Reading mutations in a minibinder against a DNA alkylation repair protein

The binder covers a mostly helical surface of a DNA alkylation repair protein, where aromatic rings and methionines lie among charged side chains.

The target's sequence is: MGFIADLEKAYTANANAEYAVAMANYMKGHFSFYGMKTDVRRSLYKQALEANKQEVKDNARELARALYAKTERDYHYSGIEILMKELKKKFRPEDIGLIEHLIVTHSWWDSVDTIAKYLLGGYLQQFPQETEKVIERFSNSGNMWLNRSAIIFQLGYKKETDENLLFSECLKHKQSKEFFIQKAIGWALREYAKVNPHAVKTFVENAGLKPLSTREALKNI

The starting binder, a helical protein of 86 residues, is: MDKELKEMVKKVEKIVPDLEARMSAYRAALKANGGNEDKAQKIVAEVMLSFLKDDGLADKDQKKELSLLLQMVKVASEEVKKQEAQ

Computed backbone of the complex, before any changes:
Amino acid sequence: MGFIADLEKAYTANANAEYAVAMANYMKGHFSFYGMKTDVRRSLYKQALEANKQEVKDNARELARALYAKTERDYHYSGIEILMKELKKKFRPEDIGLIEHLIVTHSWWDSVDTIAKYLLGGYLQQFPQETEKVIERFSNSGNMWLNRSAIIFQLGYKKETDENLLFSECLKHKQSKEFFIQKAIGWALREYAKVNPHAVKTFVENAGLKPLSTREALKNI
Amino acid sequence: MDKELKEMVKKVEKIVPDLEARMSAYRAALKANGGNEDKAQKIVAEVMLSFLKDDGLADKDQKKELSLLLQMVKVASEEVKKQEAQ
Repeated sequence: MGFIADLEKAYTANANAEYAVAMANYMKGHFSFYGMKTDVRRSLYKQALEANKQEVKDNARELARALYAKTERDYHYSGIEILMKELKKKFRPEDIGLIEHLIVTHSWWDSVDTIAKYLLGGYLQQFPQETEKVIERFSNSGNMWLNRSAIIFQLGYKKETDENLLFSECLKHKQSKEFFIQKAIGWALREYAKVNPHAVKTFVENAGLKPLSTREALKNI
Repeated sequence: MDKELKEMVKKVEKIVPDLEARMSAYRAALKANGGNEDKAQKIVAEVMLSFLKDDGLADKDQKKELSLLLQMVKVASEEVKKQEAQ
């Protein structure tokens, strides 16, 4: 009958209690799951999407919010995936509010990293003039997940990475005691090292990063 | 033996976040499956793979993390067995 109803029927029919318990434990009990492996869930998601293309195209933001309001984590992933597909190259200026809402709601690394890389990253590729304002606000937030997003949003930018911004965000957060921030710094630098390994090596040698960040940044030379 | 386990744990903890949570998940899966180590290891490995697929960690780092975690699960299982036999 509709996209969310089709998803609920499919996810319920494919639930696996044993995997649900293991997945919940893996995420430290923060979320409940139906217990579908990712390939199974994405296959069912794509089937529901194919059956409801026009509804999803016309209502992507509302559907994503509705899915993100549900209990099971499987729906949160599906809501993010709708936005990744339907908003690519079609962001509106006001979408930053939705992106921020998703980052600070039901926050854990599994959702935040995907949102930051694909939604925040995609939004700022479409509206590069907004980057300074948005990243300054996220970086200065008291919310660690917004801070992490400011560090990692360029993970998919490759040669288009703003090196100065990446390095300045790493320096700004280098004293953080948060594991997820230290790891984010190392991860973002490791990814950029694929493009410019010499710049990363020089930066890390002079930056005074915490040991975890340094080790992760230089992991692949 | 105990020294080797402690050194292995330290190495894995540098790579796999929340090692204690992963080991807790393994012990729960082991209990739920009547001590069947192969089934418990398979479930935990499949769960880990489900969360590591294709998000900028889909390279040798993901495979290395999985391999190290499975080694840790095996070592911890053997240490528990030896302690209970004493």

All structures here are computed, and each mutation's effect is inferred from a predicted interface rather than measured. Every mutation is made in the binder, on the working design, meaning the best so far. At first this is the starting binder, which has no reliable placement on the target, so its residues have no contacts to report.

Design 1 removes charges from helix 3 and the following loop. Is p.Asp54Gly + p.Lys60Met favourable or unfavourable for binding?

Result: Neither; it is predicted to be neutral, and the working design stays. The placement remains uncertain, leaving no contacts to interpret.

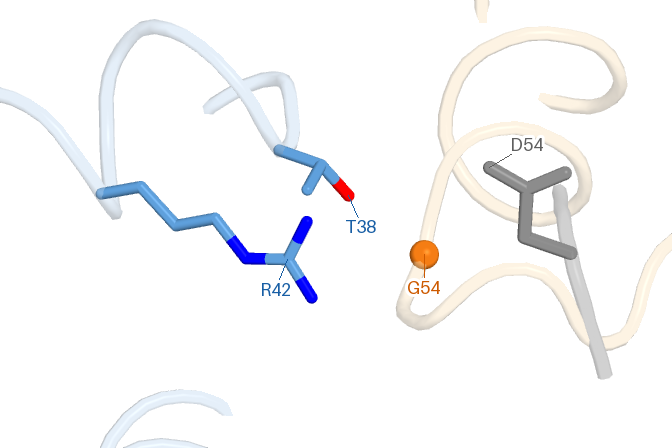
Mutation p.Asp54Gly with target Thr38 and Arg42, the old binder overlaid on the new pose (old side chain gray, new orange, target blue). In every panel, a dashed line is a polar contact in that particular model; the text counts only contacts that most of the models share.

Design 2 puts tryptophans in helix 3 and the following loop, and replaces a helix 3 aspartate with threonine. Is there any binding benefit from p.Val47Trp + p.Asp55Thr + p.Asp61Trp?

Result: None; the set is a predicted liability and is dropped. Without a dependable pose, the cause is unclear.

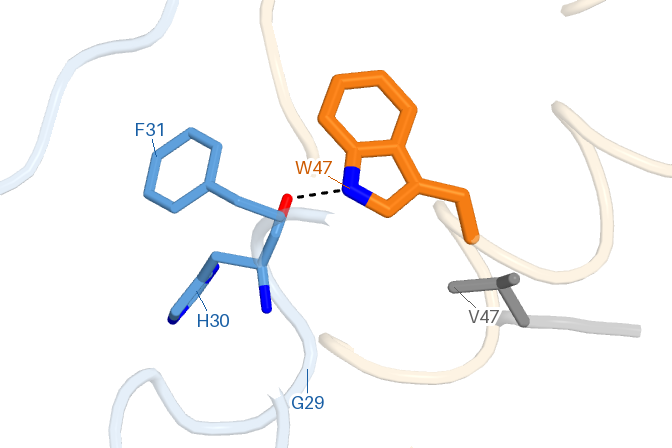
Mutation p.Val47Trp with target Gly29, His30 and Phe31, the old binder overlaid on the new pose.

Design 3 trades a helix 3 aromatic ring for an amide and neutralises two loop residues. Is binding preserved, improved or reduced following p.Phe51Asn + p.Asp59Ala + p.Lys60Gln?

Result: Predicted binding is reduced, and the mutations are discarded. Losing a large hydrophobic side chain may matter, but no trustworthy contacts confirm it.

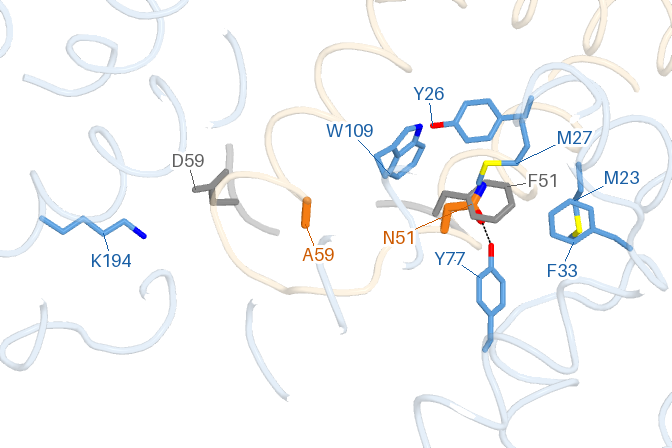
Mutations p.Phe51Asn + p.Asp59Ala, with target residues including Met23, Tyr26, Phe33 and Tyr77.

Design 4 adds tyrosines to helix 2 and a loop, and reverses a charge in helix 3. Is p.Ala25Tyr + p.Lys39Asp + p.Asp61Tyr favourable or unfavourable?

Result: Unfavourable in the prediction, so it is set aside. The binder still finds no clear position, and the effects of bulk and charge cannot be separated.

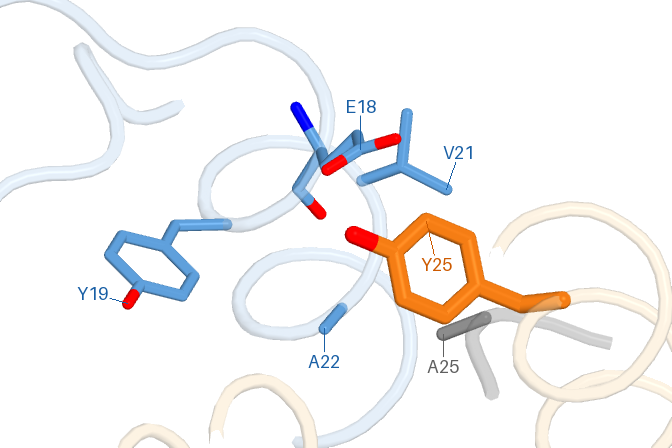
Mutation p.Ala25Tyr with target Glu18, Tyr19, Val21 and Ala22, the old binder overlaid on the new pose.

Design 5 brings aromatic rings into a loop and helix 3, and shortens a helix 3 methionine to serine. Does binding gain anything from p.Asp18Trp + p.Val47Tyr + p.Met48Ser?

Result: No; the computed effect is harmful, and nothing is kept. No settled pose explains the loss.

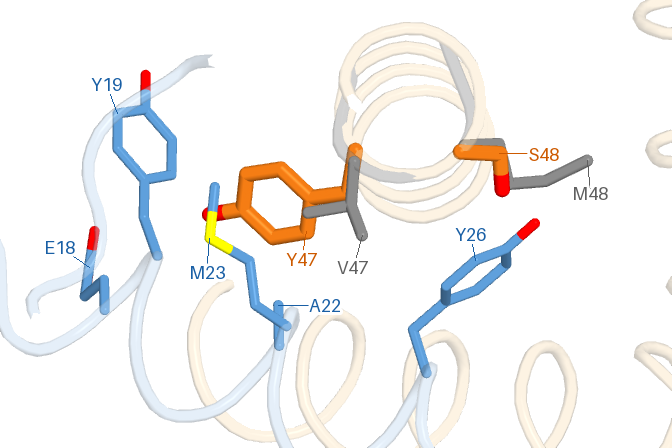
Mutations p.Val47Tyr + p.Met48Ser with target Glu18, Tyr19, Ala22, Met23 and Tyr26.

Design 6 removes a methyl group in helix 2, makes a helix 3 lysine aromatic and lengthens a loop acid. Does p.Ala25Gly + p.Lys53Phe + p.Asp59Glu preserve, improve or reduce binding?

Result: Predicted binding is roughly preserved, and the starting binder remains the working design. Gly25 grazes target Ala22 and Asn25, while Phe53 and Glu59 have no consistent partner, which may be why little changes.

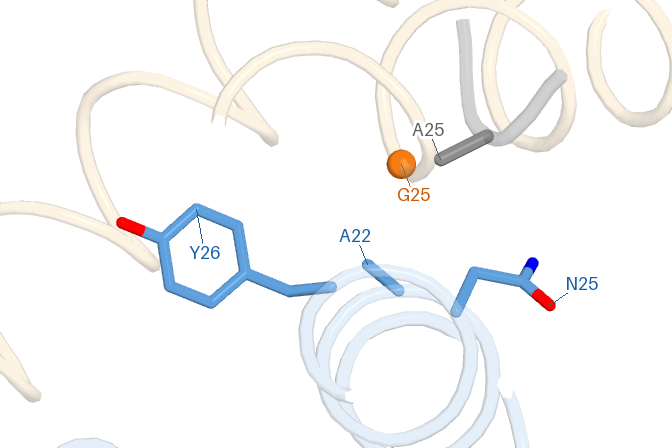
Mutation p.Ala25Gly with target Ala22, Asn25 and Tyr26.

Design 7 reverses two charges and enlarges an aromatic side chain, all in helix 3. Is p.Lys39Asp + p.Phe51Trp + p.Asp55Arg favourable or unfavourable?

Result: It is modelled as unfavourable and dropped, with its placement unresolved. Design 4 also carries p.Lys39Asp, making that reversal a suspect, though neither design isolates it.

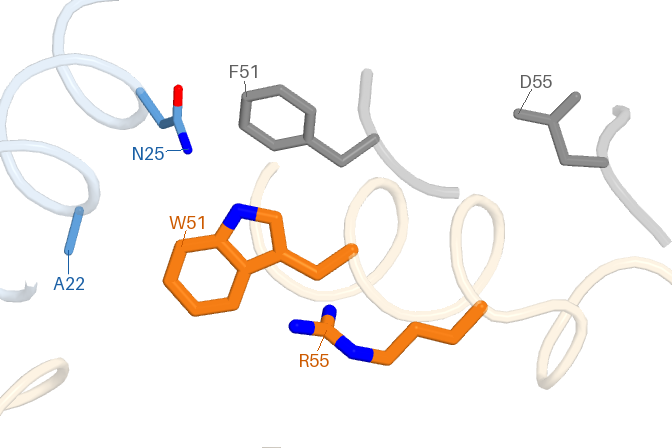
Mutations p.Phe51Trp + p.Asp55Arg with target Ala22 and Asn25, the old binder overlaid on the new pose.

Design 8 gives helix 2 an acid and a small branched side chain. Is there any binding benefit from p.Ala21Asp + p.Asn33Thr?

Result: Yes, a large predicted benefit, and this becomes the working design. The binder now takes a defined position, with Asp21 forming a salt bridge to target Lys28 and Thr33 resting against target Glu18. These contacts, about three turns apart, may help align helix 2, but neither mutation can be credited alone.

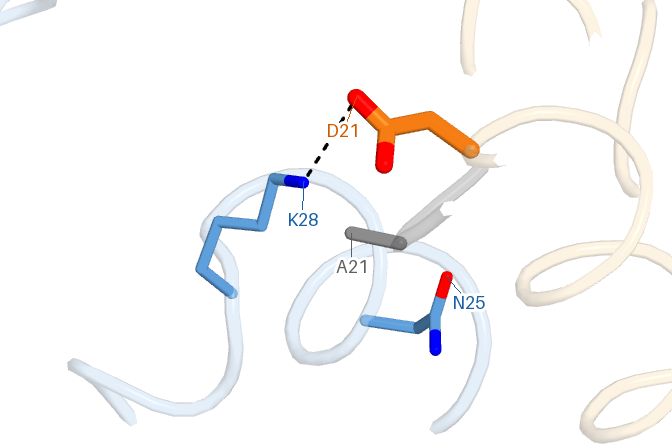
Mutation p.Ala21Asp with target Asn25 and Lys28.

Design 9 alters helix 3. Val47 nestles against target Tyr19, Ala22, Met23 and Tyr26. Lys53 lies on target Thr38 and pairs with Asp39, while Asp54 pairs with target Arg42 close to the like-charged Glu81. Is binding preserved, improved or reduced following p.Val47Trp + p.Lys53Leu + p.Asp54Glu?

Result: Predicted binding is sharply reduced, the defined pose disappears, and design 8 stays. Tryptophan probably overfills the valine's niche, consistent with the losses of designs 2 and 5, which also have an aromatic residue there. Leucine also cannot replace the lysine's salt bridge.

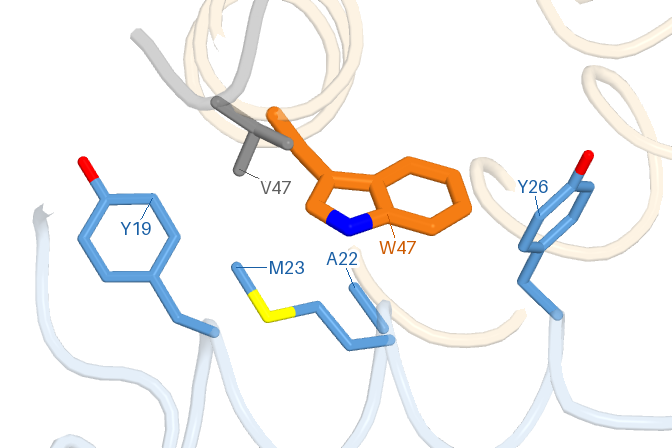
Mutation p.Val47Trp with target Tyr19, Ala22, Met23 and Tyr26.

Design 10 changes Lys10 in helix 1, which brushes target Asn220, and Ile43 in helix 3, which sits against target Glu18 and Tyr19. Is p.Lys10Glu + p.Ile43Leu favourable or unfavourable?

Result: Unfavourable by prediction, so it is not kept. Glu10 meets target Lys219 and hydrogen bonds to Asn220, Leu43 additionally reaches target Ala22, and binder Ile15 gains target Trp109. However, the binder loses Ala25's backbone hydrogen bond to target Asn25, Glu46's packing against target Tyr19 and Ser50's against target Lys37. A shift in seating may cost more than the new contacts repay.

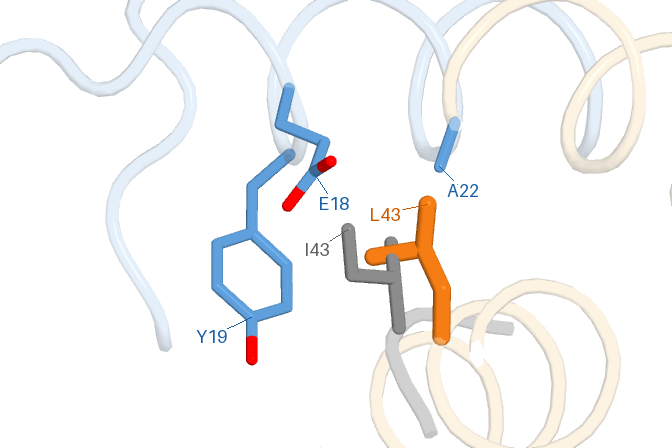
Mutation p.Ile43Leu with target Glu18, Tyr19 and Ala22.

Design 11 again replaces Ile43, beside target Glu18 and Tyr19. It also changes Ser24 in helix 2, hydrogen bonded to target Asn25, and Glu46 in helix 3, which hydrogen bonds to target Tyr19 and pairs with Lys37. Does binding gain from p.Ser24Asn + p.Ile43Arg + p.Glu46Val?

Result: No; this is a severe predicted liability, and it is discarded. The placement becomes unreliable. Valine cannot make the glutamate's polar bonds, and arginine may fit poorly where isoleucine packed, so several changes could contribute.

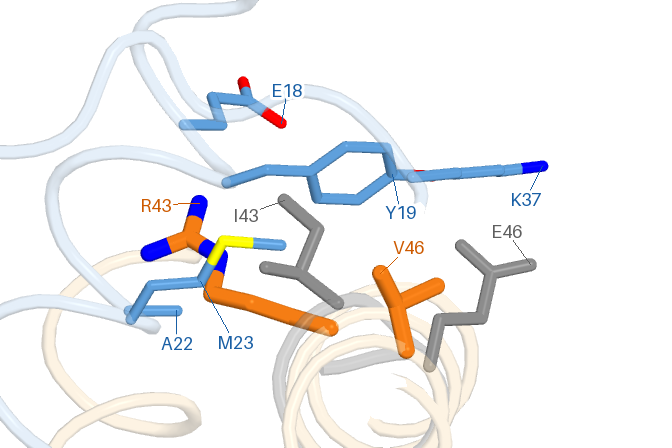
Mutations p.Ile43Arg + p.Glu46Val, with target residues including Glu18, Tyr19 and Lys37.

Design 12 changes Lys10, lightly touching target Asn220; Asp21, paired with target Lys28; and Glu46, bonded to target Tyr19 and Lys37. Does p.Lys10Asp + p.Asp21Ala + p.Glu46Asp preserve, improve or reduce binding?

Result: Predicted binding is improved, making this the working design. Asp10 forms a salt bridge with target Lys219, Ala21 lies against target Tyr26, and Asp46 keeps the glutamate's bonds while also packing against target Lys37. Binder Ile15 and Val16 reach target Trp109, and binder Glu13 gains a backbone hydrogen bond to target Lys183. In exchange, binder Ile15 and Pro17 lose contacts with target Tyr26, and Ala25 its bond to target Asn25. Better engagement around helix 1 may explain the gain; the salt bridge at position 21 appears dispensable here.

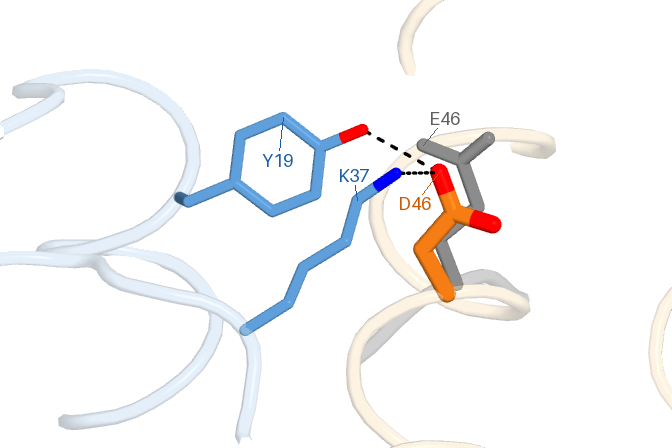
Mutation p.Glu46Asp with target Tyr19 and Lys37.

Design 13 replaces Glu13 in helix 1, with its backbone bond to target Lys183; Pro17 in a loop, lying on target Phe179; and Ala28 in helix 2, tucked against target Val21 and Asn25. Is p.Glu13Tyr + p.Pro17Gly + p.Ala28Tyr favourable or unfavourable?

Result: Strongly unfavourable as modelled, with no dependable pose, so design 12 stays. Glycine may loosen the loop while removing its packing, and tyrosine may be too large for the alanine's space.

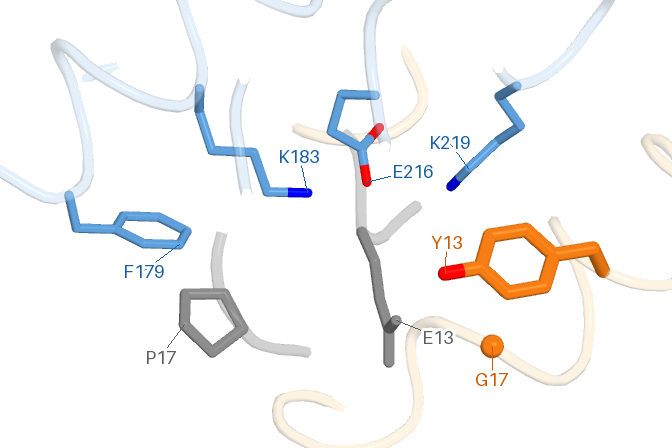
Mutations p.Glu13Tyr + p.Pro17Gly with target Phe179, Lys183, Glu216 and Lys219, the variant overlaid on the earlier pose.

Design 14 changes Asp10, paired with target Lys219; Asp54, now bridging target Arg41 and Arg42 but still near Glu81; and Gln62 in helix 4, which has no regular partner. Is there any binding benefit from p.Asp10Glu + p.Asp54Ile + p.Gln62Glu?

Result: Yes, a predicted benefit, and all three are carried forward. Ile54 packs against target Thr38 and Tyr77, and binder Ser50 gains a hydrogen bond to that threonine. Glu10 touches target Lys219 without the salt bridge, and Glu62 approaches the like-charged target Asp39. Hydrophobic packing and relief of repulsion at position 54 plausibly outweigh the lost salt bridges, though this mutation is not tested alone.

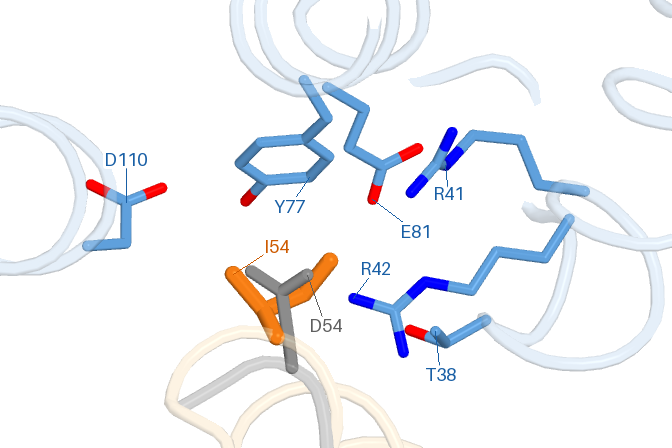
Mutation p.Asp54Ile, with target residues including Thr38, Arg41, Arg42, Tyr77 and Glu81.

Design 15 changes Glu10, against target Lys219; Ser24, hydrogen bonded to target Asn25; and Ile43, against target Glu18 and Tyr19. Is binding preserved, improved or reduced following p.Glu10Arg + p.Ser24Gln + p.Ile43Val?

Result: Predicted binding is greatly reduced, and the set is dropped. Arg10 has no stable contact, Gln24 only skims target Asn25, Val43 keeps just target Tyr19, and binder Val16 leaves target Trp109. Repulsion from target Lys219, the missing hydrogen bond and thinner packing could all contribute.

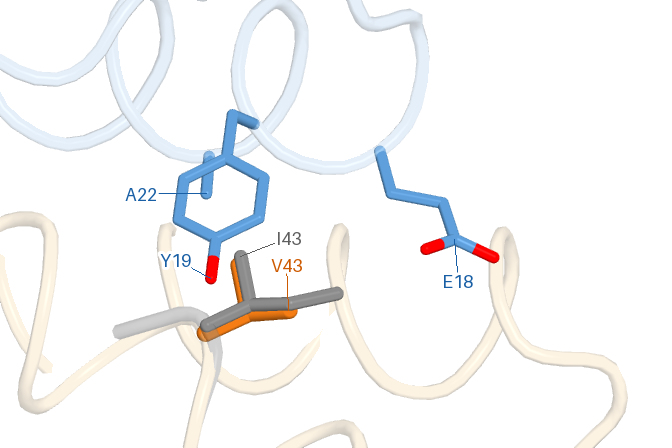
Mutation p.Ile43Val with target Glu18, Tyr19 and Ala22.

Design 14 is the best overall, with a confidently modelled interface and far better predicted binding than the start. It carries p.Lys10Glu + p.Asn33Thr + p.Glu46Asp + p.Asp54Ile + p.Gln62Glu.

Its sequence is: MDKELKEMVEKVEKIVPDLEARMSAYRAALKATGGNEDKAQKIVADVMLSFLKIDGLADKDEKKELSLLLQMVKVASEEVKKQEAQ

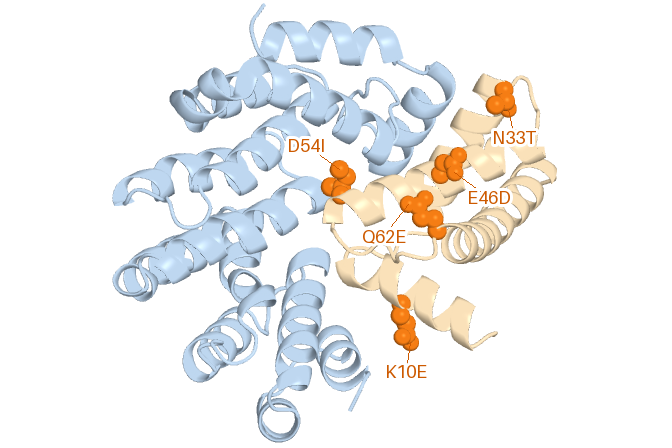
The whole final complex, target pale blue and binder pale orange, with side chains that differ from the start as orange spheres.

What does this target want from a binder? Because the mutations come in groups, each preference is an inference. The predictions favour a hydrophobic face on helix 3: isoleucine at 43, compact valine at 47, methionine at 48 and phenylalanine at 51, together covering target Tyr19, Met23, Tyr26, Met27 and Phe33. Isoleucine at 54 extends this face over target Thr38 and Tyr77. Around it, they favour complementary charges, with binder Lys39, Asp46 and Lys53 meeting target Glu18, Lys37 and Asp39 respectively.

On helix 2 they favour small side chains: alanines at 21, 25 and 28, serine at 24 for target Asn25, and threonine at 33 beside target Glu18. Around helix 1 they favour an acid at 10 near target Lys219, Ile15 and Val16 on target Trp109, and Pro17 on target Phe179. They argue against aromatic bulk at 25, 28 or 47, longer side chains at 24, glycine at 17, an acid at 39, loss of the acid at 46, and even conservative replacements of Ile43.